# Supplementary Note: Sequence Edits in a 64-Residue Minibinder Against an Enterococcus Lipocalin-Like Protein

## Target and binding site

The target was a lipocalin-like domain-containing protein from Enterococcus, possibly one domain of a longer chain. Lipocalins are typically barrels of β-strands, many of which carry small greasy molecules. Every structure and every binding outcome described here was calculated by a model; none was measured in a laboratory.

Target sequence: MDTENHYNLVINDFKNKLYGEWTYTNSLADGMDFYREISGISFKEDGTYSLKMTSNKGDTNGVISESNGSYKISENGVKQTLEGLTHYVDNYDDFAKQDTGFRANYIQVRFTSSDKEATTGIYIYPNGHLTFENPGLLFNENVTGLSQFEKF

The site combined strands and loops. Its strand residues were Tyr24 to Asp30, Asp33 to Arg36, Tyr123, Tyr125 and His129. Its loop residues were Gly31, Met32, Asn127, Glu141, Asn142, Thr144 to Ser147 and Gln148. The surface was therefore mixed: greasy at Leu28, Met32, Phe34 and Leu146, rich in tyrosine, acidic at Asp30 and Asp33, and basic at Arg36.

Starting binder sequence: MDREEILKAFKEDLEKLLKRMEKFLEKIEEGRKNGNLDIEKVEGVIEFLIEEFEGIIRQYGFYL

This is the structural model for those sequences.
Amino acid sequence: MDTENHYNLVINDFKNKLYGEWTYTNSLADGMDFYREISGISFKEDGTYSLKMTSNKGDTNGVISESNGSYKISENGVKQTLEGLTHYVDNYDDFAKQDTGFRANYIQVRFTSSDKEATTGIYIYPNGHLTFENPGLLFNENVTGLSQFEKF
Amino acid sequence: MDREEILKAFKEDLEKLLKRMEKFLEKIEEGRKNGNLDIEKVEGVIEFLIEEFEGIIRQYGFYL
């Protein structure tokens, strides 16, 4: 299988995993207050995304951040994903044994909304969790590179 | 993320947790001195600090 066919298989595999709704819930304490922040992002097949953060801190009941727009896989991001497989620490024995295709664990995604653009890497792991390389570009300081988003 | 970035993020998360614990202890001391300590809030904060710590441990353990 030539390099371009492997590339297309890797990209399509990642896209199929990426589509859907992802949620991270953070339990936070601040002095004598305690609350939850819920960070959500959805990726649609038409190339659009929706991002929403909510909080129940104090008597607030609401959306503390919201962003909608388009997303695009960076032309260079796929090469980084293939190269990044060499320093991965997850279990991809099935991936390494296959002759016909590769699964990407990492890809760079560019987000475009009405008032800004952001690019960050996205990891999707074998257990189905998703993390961002630079989540502060999309979320607040309580979402980190270790924050594991779950689908739903 | 490579291992160095994971360990740095882990350390930063633990430092944030420590700061929240310190702020909590300050508020306990204020409530003790003023005779105005809300037991239900204390219990709630303890539960959320435990949840935050467990979350950090699960995230770090995932990468090992």

The binder used two helices. In the starting model, helix 1 placed Lys23 in a salt bridge with target Asp30 and Phe24 against target Met32. Helix 2 laid Val45 on Met32 and Phe48 across the strands from Ser27 to Arg36, while Glu51 paired with Arg36. Near its end, Gln59, Phe62 and Tyr63 met Tyr125, Leu146 and Gln148. Below, each mutant is compared with the baseline, meaning the best design up to that point.

## The end of helix 2, near Tyr24, Tyr125 and Leu146

The first mutant carried D13E + Q59N + F62Y, with position 13 on helix 1 and the other two on helix 2. Its predicted grip on the target tightened, and it became the baseline. Asp13 had only grazed Thr144 and Leu146, whereas Glu13 hydrogen-bonded to Thr144 and rested against it. Gln59 had bonded to the backbone of Leu146; Asn59 bonded to Tyr24 instead and touched Leu146 and Gln148. Position 62 exchanged Tyr125 for His129 and kept Gln148. The longer acid at 13 probably reached Thr144 better, but the three edits were not separated.

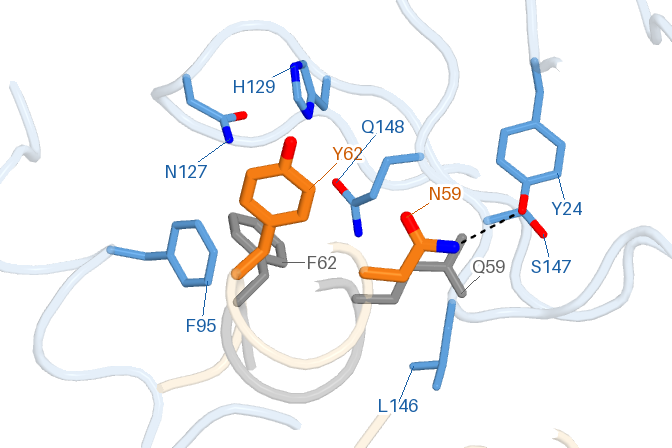
Close-up of Q59N and F62Y, with the old side chains in gray, the new ones in orange and target residues, including Tyr24, His129, Leu146 and Gln148, in blue. Only one of the repeated predictions is pictured each time, with dashes for its possible hydrogen bonds; only those that persist from model to model count as bonds in the text.

The next mutant combined I6V + R20F on helix 1 with N59L on helix 2. It is worth a look, because it was predicted to impair binding to the target severely; the baseline stayed. In the baseline, Ile6 and Asn59 both touched Leu146, Arg20 lay on Ala29, and Asn59 also bonded to Tyr24. The model could not place the mutant reliably, so it offered no new contacts to read. Leucine cannot replace asparagine's side-chain hydrogen bond, which may have contributed, though any of the three edits could be responsible.

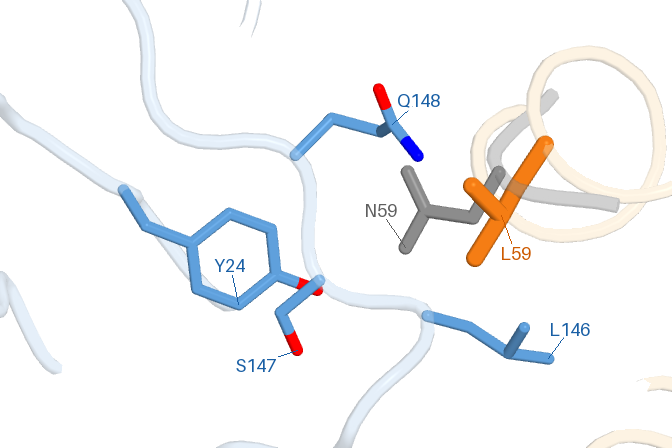
Close-up of N59L, laid onto the earlier design's pose, near target Tyr24, Leu146, Ser147 and Gln148.

Three helix 2 edits followed together: G55Q + G61E + Y63H. In terms of binding the target, they presumably made the binder superior to the baseline, and all three were carried forward. Gly55 had made no steady contact, while Gln55 packed against Tyr24 and hydrogen-bonded to both Tyr24 and the backbone of Thr25. Glu61, like the glycine before it, touched nothing steadily. His63 gave up the tyrosine's hydrogen bond to Tyr125 but stayed on Leu146. Nearby, Tyr62 moved from His129 to Tyr125 and Asn127, and Asn59 left Gln148. The new polar side chain at 55 is a plausible source of the gain, but it was not tested alone.

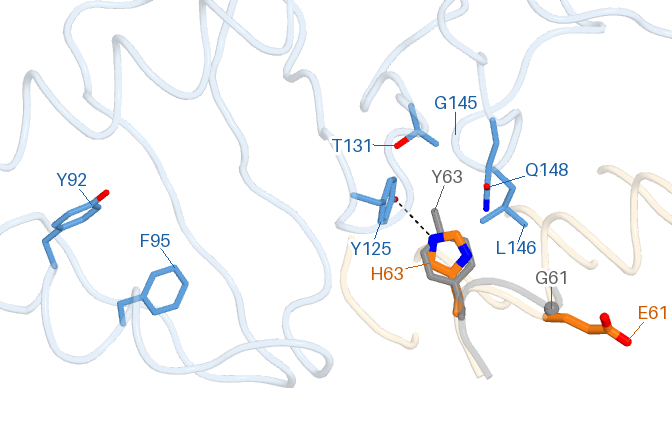
Close-up of Y63H and G61E, with target Tyr125, Gly145, Leu146 and Gln148 among the residues drawn.

## The middle of helix 2, along Ser27 to Arg36

A charge-removing edit on helix 2, E52Q in the binder — predicted to weaken binding to the target, so the baseline stayed. Glu52 had only brushed Ser27 and Leu28. Gln52 settled more firmly on both and hydrogen-bonded to the backbone of Ala29, and Arg20 gained a bond to that same backbone. The modelled contacts therefore grew while the predicted binding fell, and they do not explain the result.

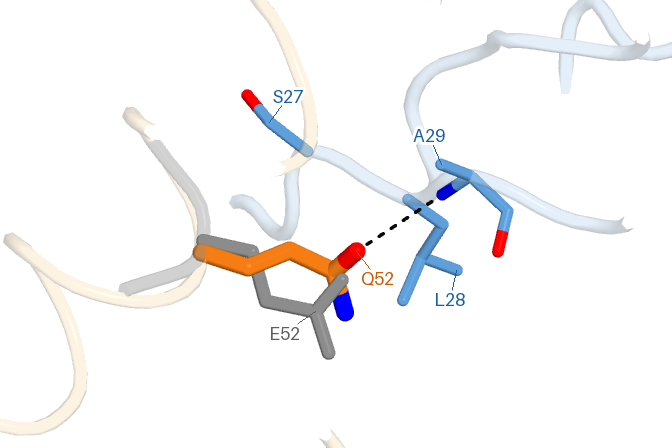
Close-up of E52Q beside target Ser27, Leu28 and Ala29.

The following mutant joined E13D on helix 1 to K41R + G44E on helix 2. With these edits in place, the target was predicted to be engaged worse than by the baseline, which was kept. Asp13 still touched Thr144 but lost the hydrogen bond to it and the contact with Leu146. Arg41, by contrast, gained a salt bridge with Asp33 and a hydrogen bond to the backbone of Met32, and Glu44 packed on Phe34. Elsewhere Val45 left Phe34, Asn59 lost its bond to the backbone of Leu146, and Tyr62 left Asn127, while Tyr60 reached Leu146. The shorter acid at 13 may have cost more than the new contacts returned, though the edits cannot be untangled.

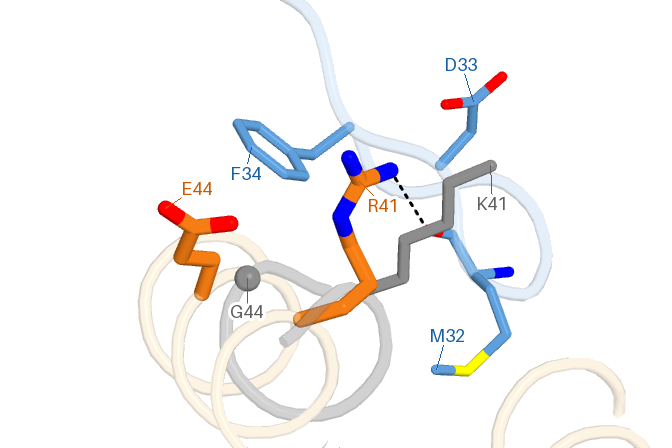
Close-up of K41R and G44E, near target Met32, Asp33 and Phe34.

E13R on helix 1 was then combined with E51S + Y62H on helix 2. The predicted grip of this mutant on the target loosened greatly, and the baseline was unchanged. Glu13 had bonded to Thr144, Glu51 had hydrogen-bonded to Ser27 and paired with Arg36, and Tyr62 had lain on Tyr125, Asn127 and Gln148. The mutant's own pose was too uncertain to show what replaced them. Serine carries no charge to pair with Arg36, a likely handicap, but no single edit can be blamed.

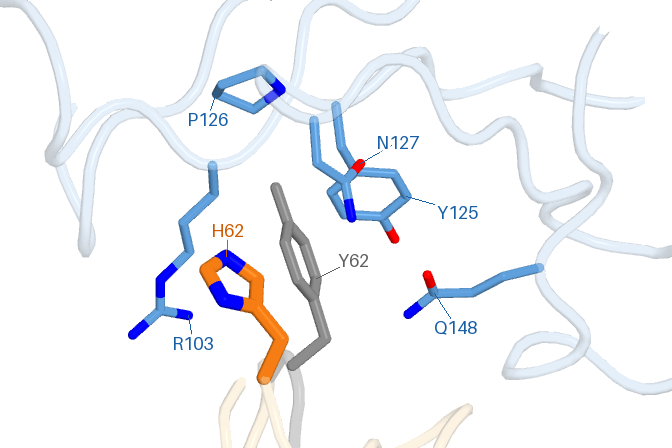
Close-up of Y62H, laid onto the earlier design's pose, with target Tyr125, Asn127 and Gln148 among the residues drawn.

## Helix 1, from Leu146 to Met32

The mutant F10I + E13R + K41Q had two edits on helix 1 and one, at 41, on helix 2. It is worth a look, because it was predicted to impair binding to the target by a wide margin, leaving the baseline in place. Ile10 grazed Leu146 just as Phe10 had. Arg13 kept its contact with Leu146 but lost the hydrogen bond to Thr144. Gln41 rested on Met32, which Lys41 had only brushed along with Phe34. Asn59 gained a bond to Gln148, while Gln55 came off Tyr24 and Tyr62 came off Tyr125. Replacing an acid with a base at 13 probably did not suit Thr144, but the edit's share of the loss is unknown.

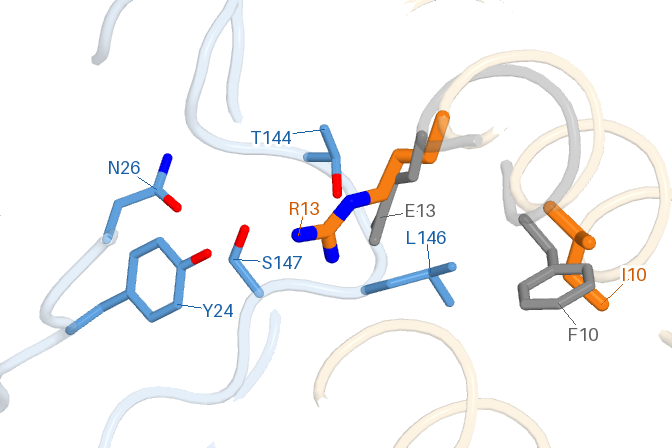
Close-up of E13R and F10I, near target Thr144, Leu146 and Ser147.

R20K changed one basic residue for another, alone, on helix 1. In terms of binding the target, it presumably made the binder inferior to the baseline, which therefore remained. Arg20 had hydrogen-bonded to Asn142; Lys20 lost that bond and only skimmed Leu28 and Ala29. Since both side chains are positively charged, charge alone was probably not what this position supplied.

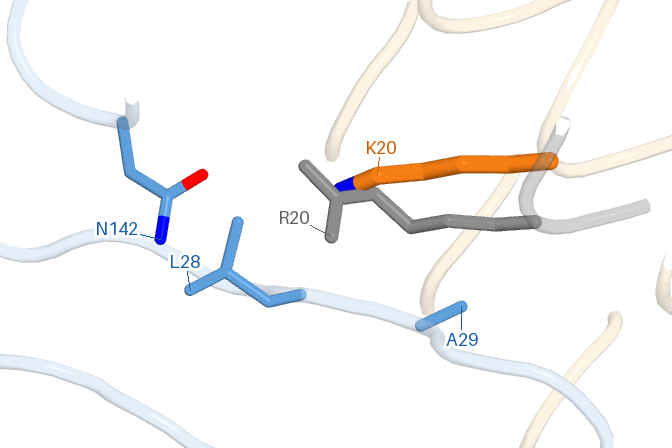
Close-up of R20K, with target Leu28, Ala29 and Asn142.

A trimmed side chain on helix 1, F24V in the binder — predicted to weaken binding to the target strongly, with the baseline retained. Phe24 had packed on Met32. Val24 touched Gly31 instead, and the Met32 contact was gone. The smaller, non-aromatic side chain likely covered too little of this greasy spot.

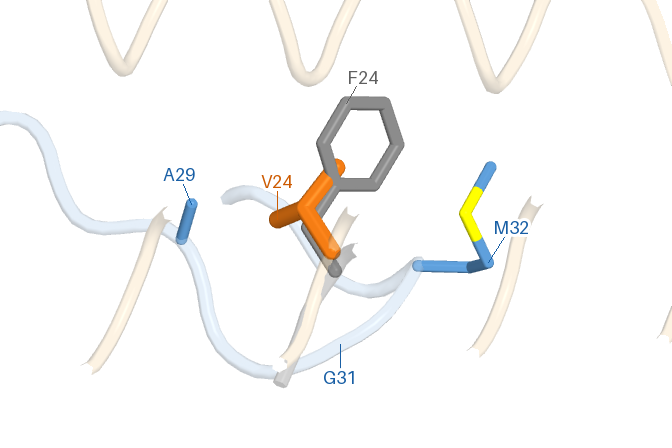
Close-up of F24V, beside target Ala29, Gly31 and Met32.

The next mutant had the single helix 1 edit K16Q. With it in place, the target was predicted to be engaged about as well as by the baseline, and the edit was not carried forward. Lys16 had hydrogen-bonded to the backbone of Glu141, whereas Gln16 merely grazed Glu141 and Asn142. That bond, at the edge of the loop, probably contributed little.

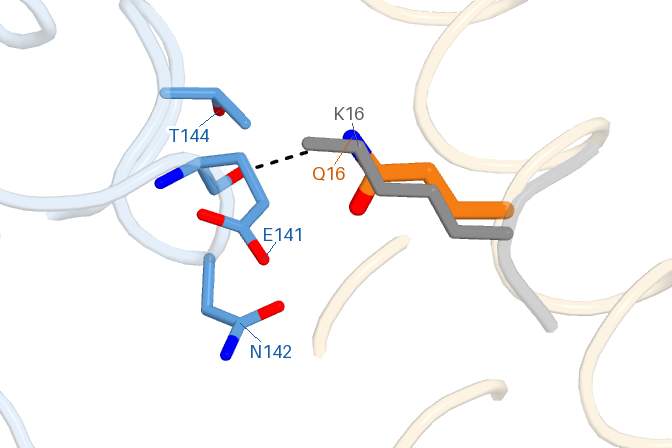
Close-up of K16Q, near target Glu141, Asn142 and Thr144.

## Phe48 on the strands, with position 13 on the loop

Another mutant brought together E13D on helix 1 and G44E + F48V on helix 2. Its predicted grip on the target loosened, and the baseline stood. Phe48 had spanned Ser27, Leu28, Phe34, Tyr35 and Arg36; Val48 kept the first three and added Ala29, but no longer reached Tyr35 or Arg36. Asp13 only brushed Thr144 and Leu146, and Glu44 barely met Phe34. Around them, Lys41 formed a salt bridge with Asp33, Val45 shifted from Phe34 to Asp33, and contact with Ser27 passed from Glu51 to Glu52. Valine's smaller size probably accounts for the narrower reach at 48, but not necessarily for the whole loss.

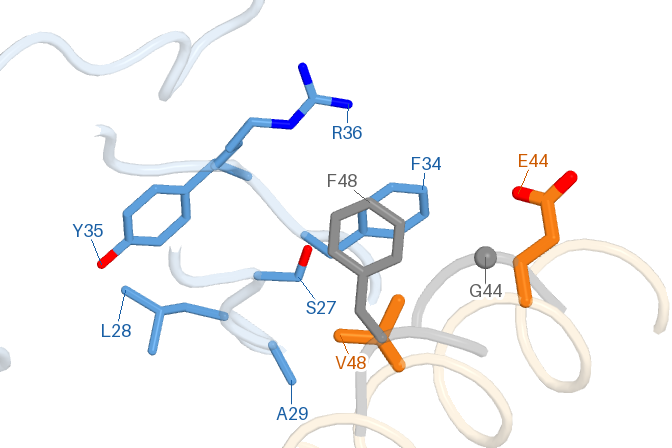
Close-up of F48V and G44E, with target Ser27, Phe34, Tyr35 and Arg36 among the residues drawn.

F48V appeared again, now with M1L in the leading loop and E13A on helix 1. This set is worth a look, because it was predicted to impair binding to the target heavily; the baseline did not change. Leu1 kept the backbone hydrogen bond to Tyr123 but lost Met1's packing on Gly145 and Leu146. Ala13 made no steady contact at all. Val48 touched the same residues as in the previous mutant, with similar shifts at Lys41 and Val45. Alanine has no polar group to offer Thr144, which may have added to the damage, but the edits were not isolated.

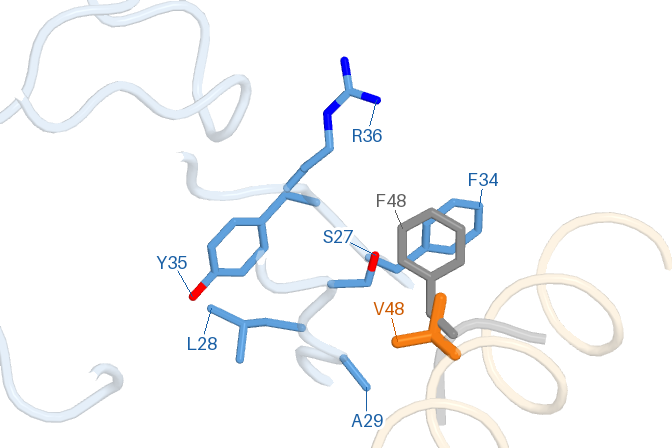
Close-up of F48V, beside target Ser27, Leu28, Ala29, Phe34, Tyr35 and Arg36.

## Around Leu146 and the Met32 to Phe34 edge

F10H was a lone edit on helix 1. In terms of binding the target, it presumably made the binder superior to the baseline, and His10 was carried forward. Both Phe10 and His10 only grazed Leu146, and no other contact changed. The contacts thus give no reason for the gain; a more polar ring may simply suit so loosely covered a place.

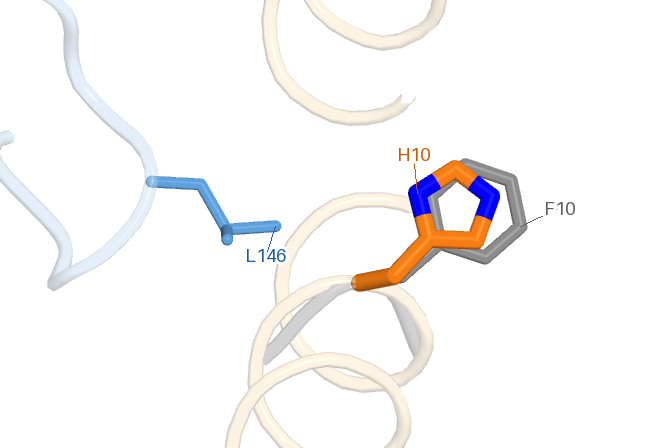
Close-up of F10H, near target Leu146.

A greasy residue turned polar on helix 2, V45N in the binder — predicted to weaken binding to the target drastically, so the baseline held. Val45 had sat against Met32 and Phe34. With Asn45 the model found no dependable placement, so the new contacts are unknown. A polar amide was probably a poor partner for those two greasy side chains.

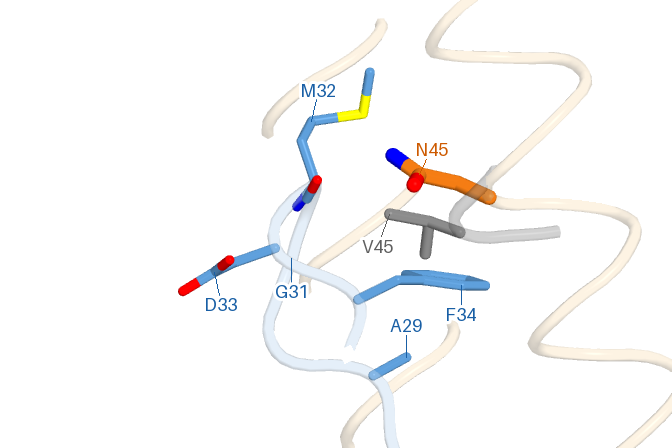
Close-up of V45N, near target Met32, Asp33 and Phe34, with Ala29 and Gly31 also drawn.

E13L then tested position 13 of helix 1 by itself. With it in place, the target was predicted to be engaged far worse than by the baseline, which was kept. Leu13 still packed on Leu146 but lost the hydrogen bond to Thr144. His10 moved onto Leu146, while Ile6 came off it, Arg20 left Ala29, and Asn59 lost its bond to Tyr24. Greasy contact probably could not stand in for the acid's polar one.

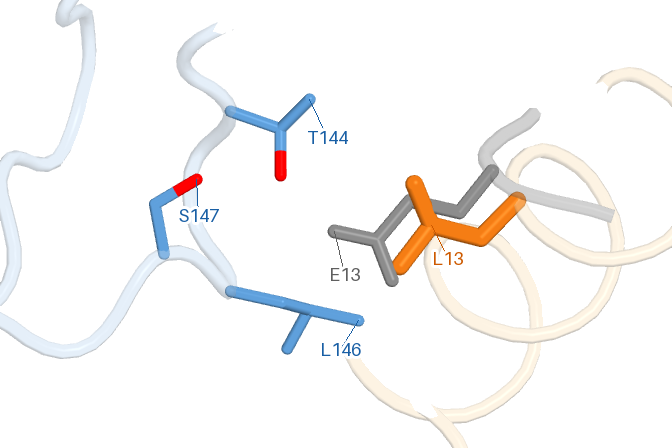
Close-up of E13L, with target Thr144, Leu146 and Ser147.

The mutant D38P + K41E + L64E changed the loop between the helices, helix 2 and the tail. Its predicted grip on the target loosened severely, and the baseline remained. Asp38 had brushed Met32, Lys41 had brushed Met32 and Phe34, and Leu64 had made no steady contact. The mutant's placement was too unsure to interpret. An acid at 41 would probably be unwelcome near target Asp33, but the three edits share the result.

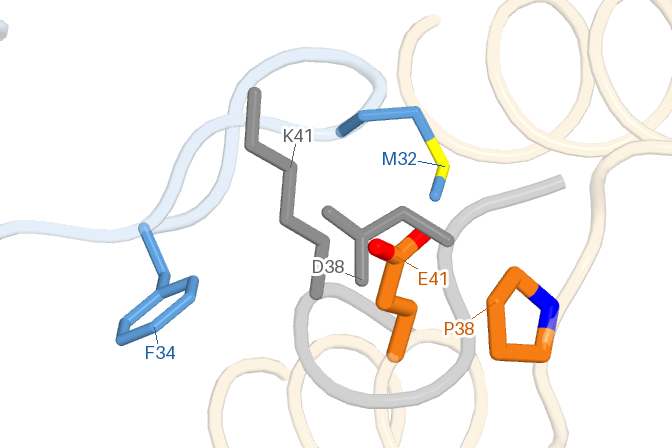
Close-up of K41E and D38P, laid onto the earlier design's pose, beside target Met32 and Phe34.

H10I returned to position 10 of helix 1 with a single edit. It is worth a look, because it was predicted to impair binding to the target greatly, and His10 stayed in the baseline. Ile10 grazed Leu146 as His10 had. Around it, Ile6 lost Leu146 and Arg20 lost Ala29, while Glu52 gained Ser27 and a hydrogen bond to the backbone of Ala29. Glu5 also moved away from the like-charged target Glu133. Ile10 lacks histidine's polarity, but the contacts do not account for so large a drop.

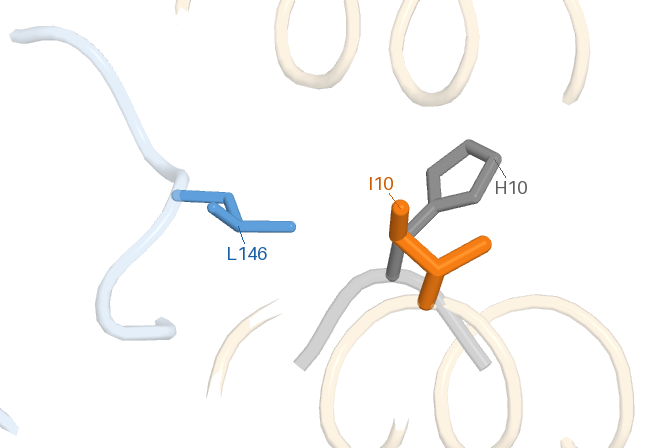
Close-up of H10I, near target Leu146.

H63M was a single edit near the end of helix 2. In terms of binding the target, it presumably made the binder superior to the baseline, and Met63 was carried forward. Both side chains packed on Tyr125 and Leu146. With Met63, Asn59 also touched Gln148, Tyr62 touched His129, and Glu5 was no longer close to Glu133. Methionine's greasy side chain probably suited Leu146 well.

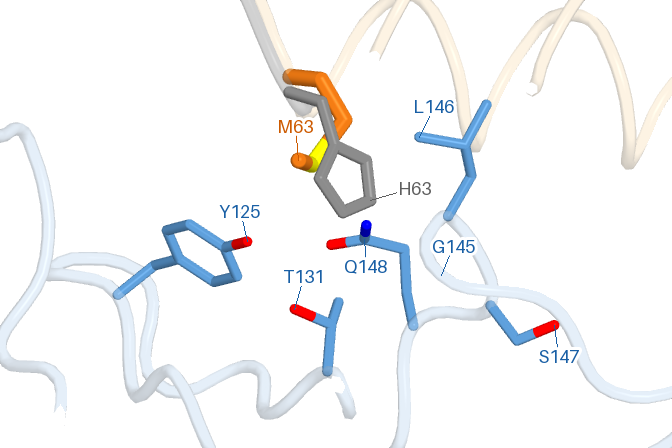
Close-up of H63M, with target Tyr125, Leu146 and Gln148 among the residues drawn.

## The resulting interface and what the target favors

The H63M mutant was the best design overall, and was predicted to bind far better than the starting binder. It differed from the start at positions 10, 13, 55, 59, 61, 62 and 63.

Final binder sequence: MDREEILKAHKEELEKLLKRMEKFLEKIEEGRKNGNLDIEKVEGVIEFLIEEFEQIIRNYEYML

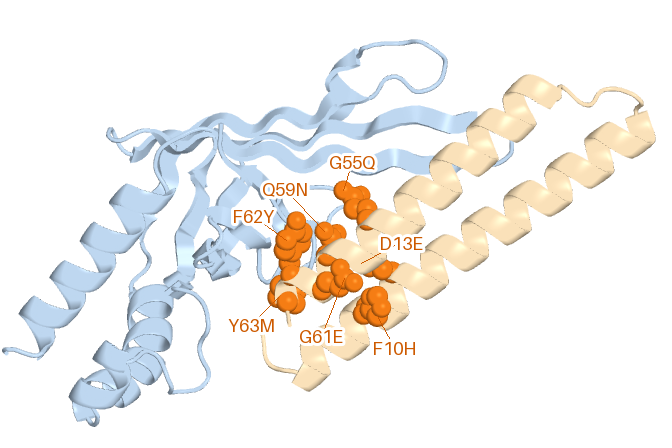
The whole final complex, with the target in pale blue, the binder in pale orange and the side chains that differ from the start as orange spheres.

The predictions favor a greasy core that meets Met32 and Phe34. Phe24 and Val45 carried it, and single edits to a smaller or a polar side chain there were predicted to be very costly. Phe48 extends this core across the strands; valine did worse there in two mixed mutants, so a large aromatic looks preferable, with some doubt.

Position 13 calls for glutamate, which hydrogen-bonds to Thr144. Leucine failed alone in the predictions, while aspartate, arginine and alanine appeared only in sets that lost ground. Arginine is favored at 20, where lysine lost the bond to Asn142. Around Tyr24, Gln55 and Asn59 supply polar contacts, though neither gain was isolated. At 63, methionine against Tyr125 and Leu146 was preferred over histidine.

Charge needs matching: Lys23 faces Asp30 and Glu51 faces Arg36, although neither pair was tested alone. Position 16 appears tolerant. Histidine at 10 and glutamate at 52 are worth keeping on the predictions alone, since their contacts do not explain the preference. What to avoid, then, is shrinking or polarizing the greasy core, giving up the acid at 13, and assuming that added contacts mean better binding: E52Q gained contacts and was still predicted to bind worse.